Biochemist: The target is an OmpR/PhoB-type domain-containing protein from Chloroflexota.

Target sequence: MAHLSINVLGGLSVSKRDEIISSFESDKVRALLAYLVVEVGRTHRRGTLAGLLWPDCSEQTAHHNLSQVLFNLRKVLGDHSANPPYLQITRDAIQFNRGSDYSLDLEQFNTNYSAFEKSQVQ

Starting minibinder: SKEEKILEERIKEMEELVKKVKNPELRKLFEEALKIFKELFERFEEKEERAEENGDEDDEDEVFVSYIILMALYPKFMRRINKVLNQ

Folding the sequences together gives this model.
């Protein structure tokens, strides 16, 4: 619904309709979002994300923690009411949806590289 | 720190790879990406110093998030530049 503005240069900053989102419950929630938006549209295995964010926890604890962090991230973004949603989530994988209504300060490079890559297909 | 040394080594590796990109437009794109990575690394170092001085939870959280951003950017850069250099 409302445009999501994401800045990762200089640290993570997120706003909706020019209002800063400050309701992230933890650094893990912020870190998950940051990781997903660095490469929008890339699918990440839940195990990979869990291991990244909780390298010192058991596999079971890390997966549990990821589920809780993901729940909070969806709540903070208003993902349940977004159409299309910002996050695409399956049992095994998570990605930030390229088709969602967002802007990202890194997007200039992604766009230029994608255009070049298509022109250089071999 | 351990993280700093890792990131410094990665920056050196990235610099060497960019020199090998023959297409000038594409080399410029990778130079811009490398510049962003270096700027984020400087911010990471500043946040580490502040966290060590203060011991503040918020400063340590900022260090963690900053590190995760760099950890995501590095493999993205490497996949793209290696694809170009292998063609």
């Amino acid at each position: 619904m409302a445009h999501l503005s994401i800045n990762v240069l200089g640290g993570l900053s997120v706003s909706k309709r020019d209002e800063i989102i400050s309701s992230f419950e933890s650094d893990k929630v912020r870190a998950l979002l940051a990781y997903l938006v660095v490469e929008v549209g890339r699918t990440h295995r839940r195990g990979t994300l869990a291991g990244l964010l909780w390298p010192d926890c058991s596999e079971q604890t890390a997966h549990h923690n990821l589920s809780q962090v993901l729940f909070n991230l969806r709540k903070v973004l208003g993902d349940h009411s977004a159409n299309p949603p910002y996050l695409q989530i399956t049992r095994d994988a998570i990605q930030f949806n390229r088709g969602s209504d967002y802007s990202l300060d890194l997007e200039q490079f992604n766009t230029n590289y994608s255009a070049f890559e298509k022109s250089q297909v071999q | 720190s351990k993280e700093e040394k890792i990131l410094e080594e990665r920056i050196k590796e990235m610099e060497e790879l960019v020199k090998k990109v023959k297409n000038p437009e594409l080399r410029k794109l990778f130079e811009e990406a490398l510049k962003i990575f270096k700027e984020l690394f400087e911010r990471f170092e500043e946040k580490e110093e502040r966290a060590e001085e203060n011991g503040d939870e918020d400063d340590e959280d900022e260090v963690f998030v900053s590190y995760i951003i760099l950890m995501a950017l590095y493999p993205k850069f490497m996949r793209r530049i290696n694809k170009v250099l292998n063609q």

Structural biologist: All the structures and effects we discuss are computed predictions of the interface, not measurements.

Biochemist: The first trial puts L40I and A72I into the binder. What happens?

Structural biologist: Predicted binding is much weaker, and the binder has no reliable placement. Originally L40, in helix 2, touches target L9, while A72, in helix 3, sits against target Y35 and V38. Branched isoleucine may fit poorly at either site. The starting design remains our template, the best so far.

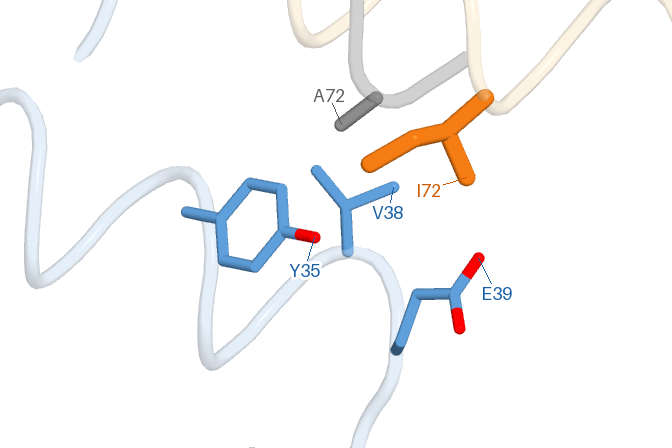
A72I beside target Y35, V38 and E39, with the old side chain gray, the new one orange and target residues blue. In every panel, a dashed line is a polar contact in that particular model; the text counts only contacts that most of the models share.

Biochemist: And L40Q alone?

Structural biologist: It ranks far worse. Glutamine still reaches target L9, but a polar amide is probably a poor partner for leucine. Binder F64 also loses contact with target D27 and K28.

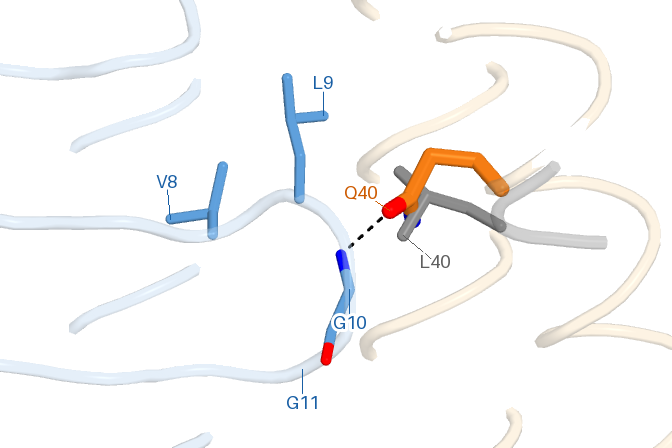
L40Q with target V8, L9, G10 and G11.

Biochemist: What about A33T, in helix 2?

Structural biologist: Predicted binding is reduced. Both residues touch target F109, but binder D58 and E62 now approach target D27, putting negative charges together. Threonine's branching near the backbone may disturb the helix's fit.

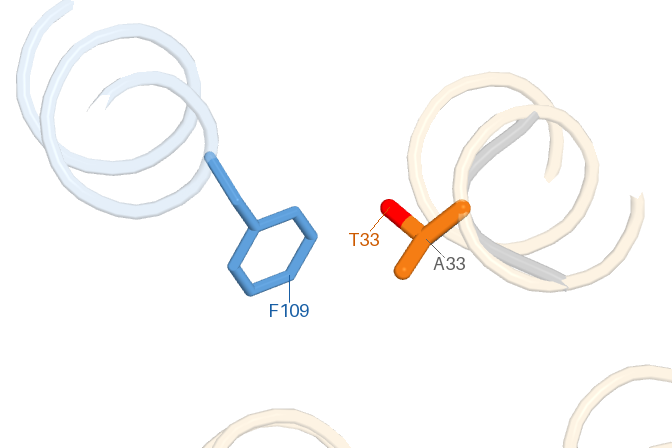
A33T near target F109, with the old binder overlaid on the new pose.

Biochemist: Suppose that position takes histidine, A33H?

Structural biologist: Predicted binding is essentially unchanged, and the contact with target F109 persists. Size alone therefore seems not to be threonine's problem. The template keeps alanine.

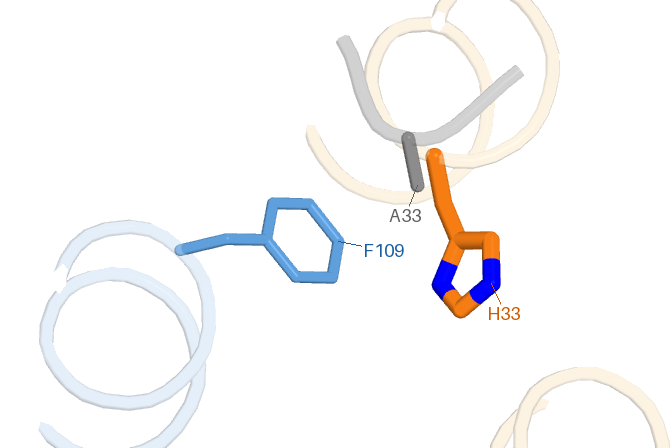
A33H beside target F109.

Biochemist: How do D61Y and R80V fare together?

Structural biologist: They are predicted to be very harmful. In helix 3, tyrosine removes an acid from beside target D27 and hydrogen-bonds to target K28, but binder F64 loses its contacts with both. Valine keeps touching target F109 and Y113 while giving up arginine's hydrogen bond to target N110. Either mutation could be responsible.

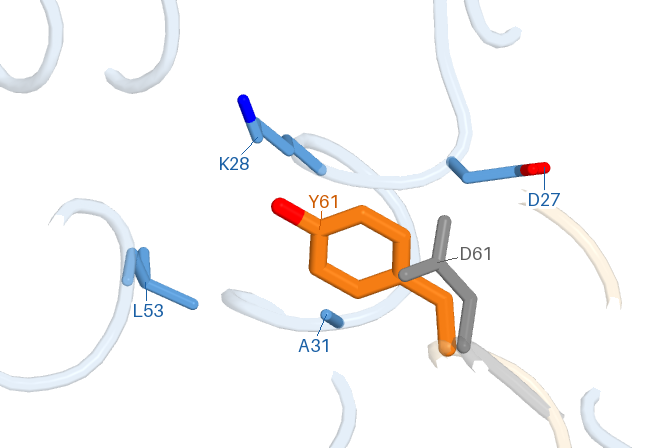
D61Y with target D27, K28, A31 and L53, the old binder overlaid on the new pose.

Biochemist: Next, V63A with S66T?

Structural biologist: Predicted binding is stronger, and this becomes the template. Neither helix 3 position contacts the target consistently, before or after. However, binder R43 gains a hydrogen bond to the backbone of target G10, and binder R43 and I69 both reach target G11. The pair may change how the helices settle, though their shares cannot be separated.

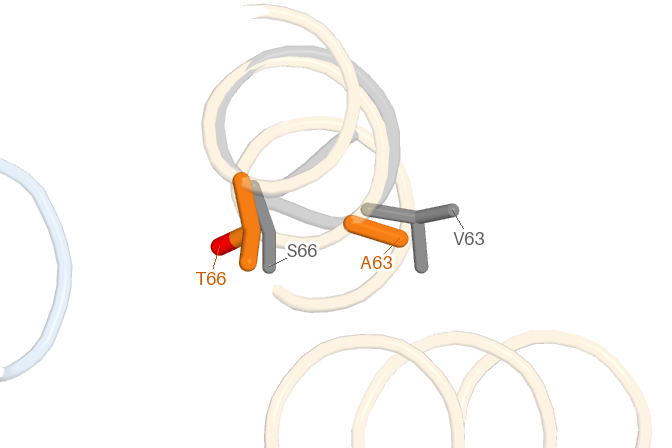
V63A and S66T, with no target residue close enough to draw.

Biochemist: On that template, what do K2R and R80E do?

Structural biologist: The design ranks about the same, so neither is kept. Position 2, in helix 1, stays off the interface. Glutamate at 80 loses the hydrogen bond to target N110 but still touches target Y113 and forms a backbone hydrogen bond with it. Arginine appears dispensable here.

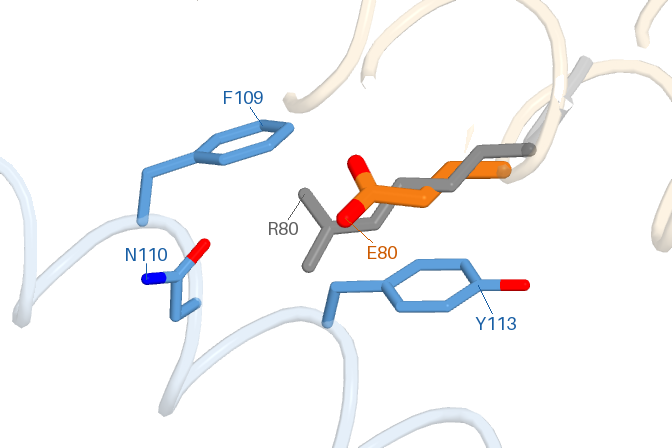
R80E with target F109, N110 and Y113.

Biochemist: And I68F with R80L?

Structural biologist: Together they are predicted to be harmless, without earning a place. Phenylalanine in helix 3 keeps target A31 and L52, trading Y35 for L53. Leucine exchanges the bond to target N110 for contact with target F109. Both suit nonpolar surroundings, although a gain could be masking a loss.

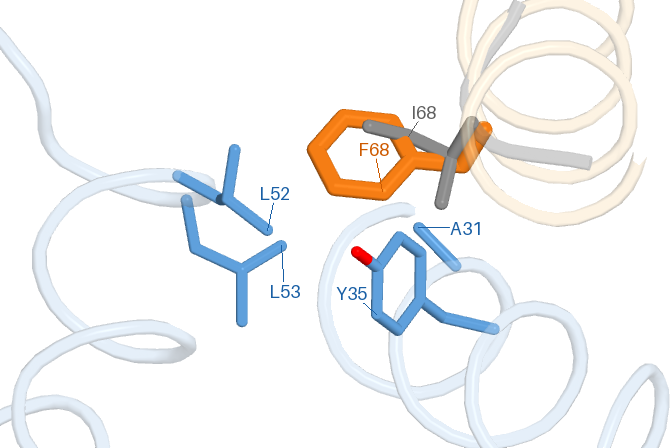
I68F among target A31, Y35, L52 and L53.

Biochemist: What does A33H do on this template?

Structural biologist: Again, predicted binding hardly moves. Histidine lies against target F109 as alanine does, and binder V65 picks up target L12 to no evident benefit. Alanine stays.

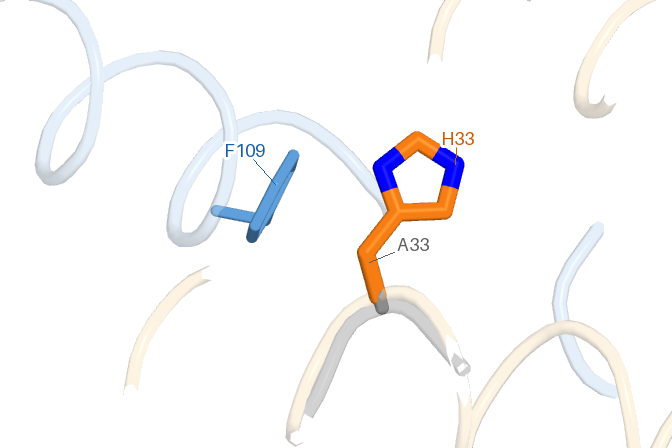
A33H next to target F109.

Biochemist: How about the charge reversal K35E?

Structural biologist: It ranks level with the template and is set aside. Neither side chain at this helix 2 position makes lasting contact with the target, which probably explains the indifference.

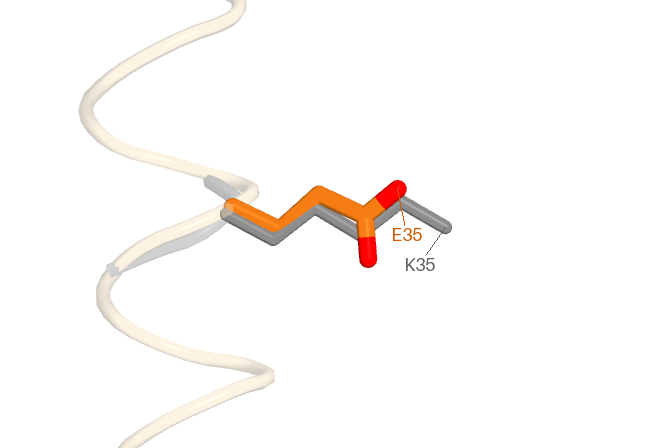
K35E, with no target residue near enough to show.

Biochemist: What comes of F64L and L73D, both in helix 3?

Structural biologist: Predicted binding is sharply reduced, with no trustworthy pose. In the template, F64 spans target D27, K28, A31 and L53, and L73 meets target V38. Leucine may cover too little, and burying aspartate against valine should be costly, but the trial isolates neither.

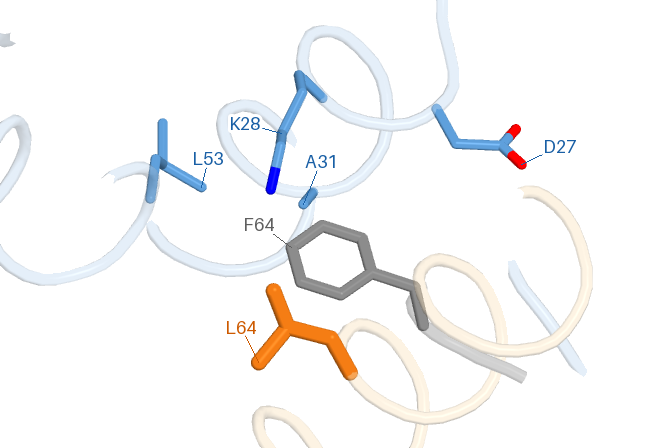
F64L with target D27, K28, A31 and L53.

Biochemist: And E25Q with K76E?

Structural biologist: That pair ranks worse. Glutamine in helix 2 loses glutamate's contact with target F116. In helix 3, K76 hydrogen-bonds to target N110 and the backbone of target V38; glutamate loses those bonds and sits near target E39. Repulsion is plausible, though E25Q may contribute.

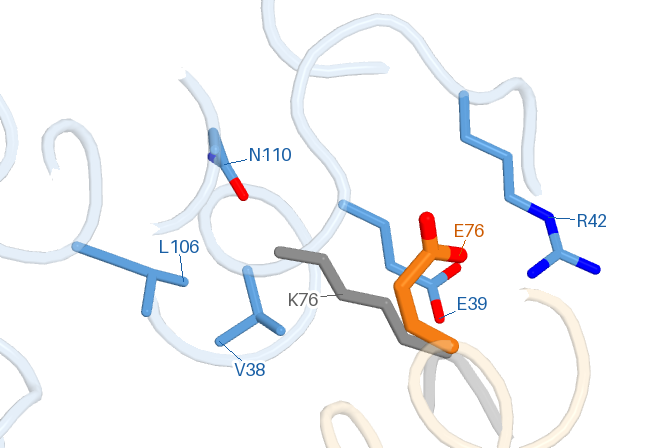
K76E with target V38, E39, R42, L106 and N110.

Biochemist: What about E62A?

Structural biologist: It is predicted to be harmful. E62, in helix 3, forms a salt bridge with target R30, whereas alanine only grazes target D27. Losing that charge pair is the likeliest cause.

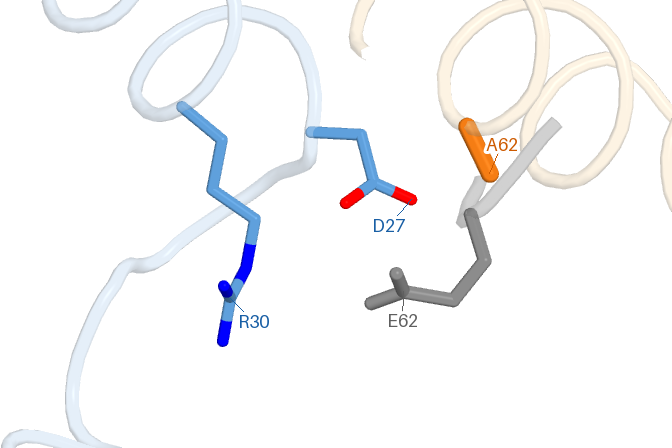
E62A near target D27 and R30.

Biochemist: How does E25M do with R79D?

Structural biologist: Predicted binding is far weaker. Methionine preserves the contact with target F116. R79, in helix 3, makes a salt bridge with target E39 despite lying near target R42, and aspartate engages neither. That points toward R79D without proving it.

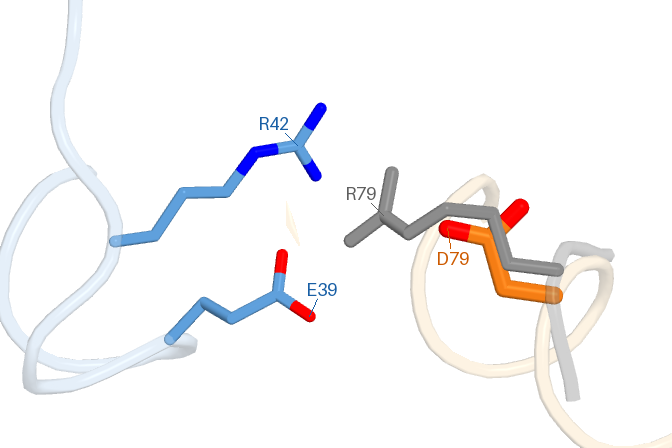
R79D with target E39 and R42.

Biochemist: What does D61W do by itself?

Structural biologist: It ranks much worse. Tryptophan replaces the like-charge pairing with a hydrogen bond to target D27 and also touches target K28. Yet binder F64 loses target D27, and binder I69 loses target G11. As with tyrosine earlier, a large ring here may displace useful packing.

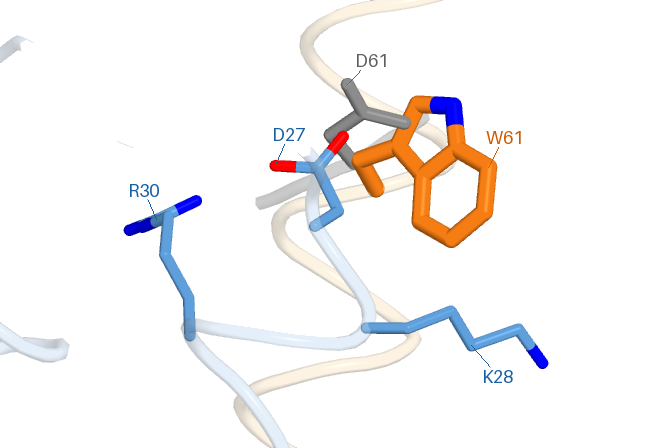
D61W with target D27, K28 and R30.

Biochemist: And F64I combined with A72W?

Structural biologist: Predicted binding drops steeply, and no dependable pose emerges. Isoleucine gives up the broad ring lying against target A31 and L53, while tryptophan may overfill alanine's space by target Y35 and V38. Either could spoil the fit.

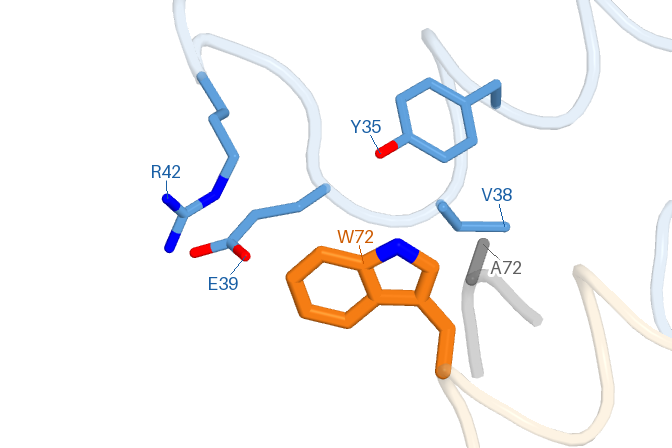
A72W with target Y35, V38, E39 and R42.

Biochemist: What about N23H, in the loop before helix 2?

Structural biologist: It is predicted to be harmless but is not adopted. Asparagine touches target F116 and histidine does not consistently do so, suggesting that this contact matters little.

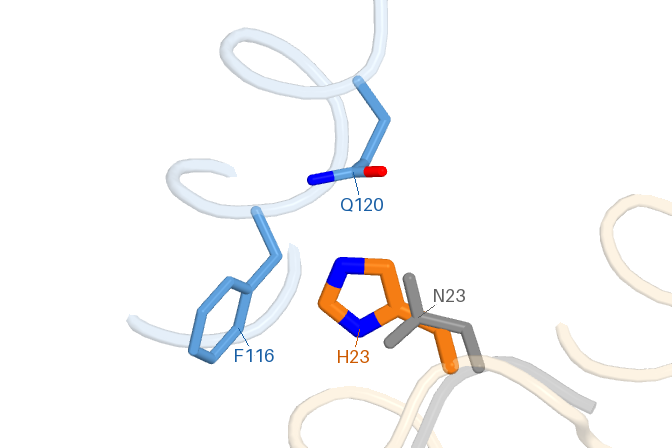
N23H near target F116 and Q120.

Biochemist: How does A72I fare alone?

Structural biologist: Predicted binding is greatly reduced. Isoleucine still meets target Y35 and V38, but binder L73 loses V38, and binder K76 loses its hydrogen bond to that residue's backbone, despite gaining a salt bridge with target E39. Extra bulk probably props the helix away, which fits both earlier trials at 72.

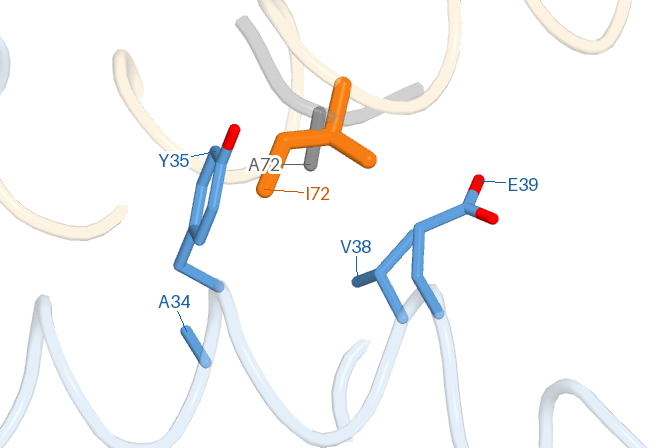
A72I with target A34, Y35, V38 and E39.

Biochemist: And K76Y?

Structural biologist: Predicted binding is improved, making this the new template. Lysine's hydrogen bonds to target V38 and N110 disappear, but the ring rests against target V38, E39, L106 and F109. Binder F30 also gains target F109, and binder I69 gains target V8 and L12, while binder R43 lets go of target G10. Covering this largely nonpolar patch seems worth more than the lost bonds, and glutamate would be ill suited to it.

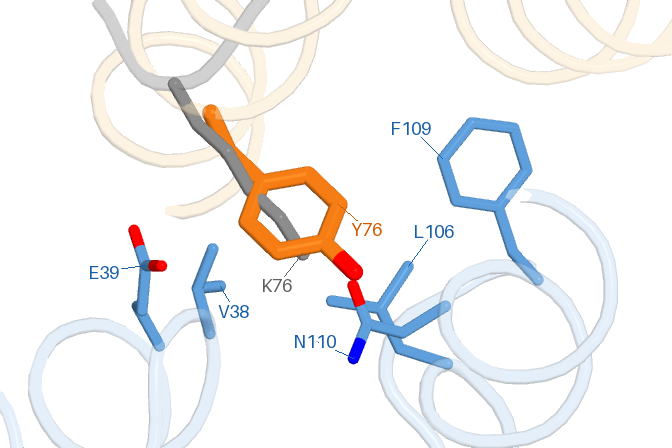
K76Y with target V38, E39, L106, F109 and N110.

Biochemist: Which design is best overall?

Structural biologist: The one carrying V63A, S66T and K76Y. It ranks far better than the start, with a confidently predicted interface.

Final sequence: SKEEKILEERIKEMEELVKKVKNPELRKLFEEALKIFKELFERFEEKEERAEENGDEDDEDEAFVTYIILMALYPYFMRRINKVLNQ

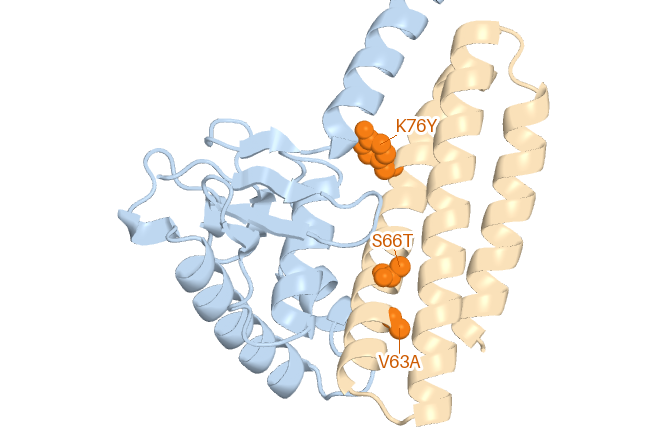
The whole final complex, with the target pale blue, the binder pale orange and side chains that differ from the start as orange spheres.

Biochemist: So what does this target want from a binder?

Structural biologist: The predictions favor a largely nonpolar face on helices 2 and 3. Binder L26, L29 and F30 cover the patch around target F109, Y113 and F116, and leucine at 40 meets target L9. On helix 3, they favor small alanine at 72 against target Y35 and V38, and tyrosine at 76 reaching target L106 and F109. Binder F64, I68, I69 and L73 complete that face, though the evidence for 64 and 73 comes only from paired mutations, and 69 is never varied.

Around the edge, they favor an acid at 62 for target R30 and probably a base at 79 for target E39. Alanine at 63 and threonine at 66 help as a pair, apparently indirectly. Binder positions 23, 35 and 80 look tolerant.

They argue against bulk at 72, large rings at 61, glutamine at 40, threonine at 33 and, less certainly, acids at 73, 76 or 79. A new contact deserves caution when it costs the neighboring residues their packing.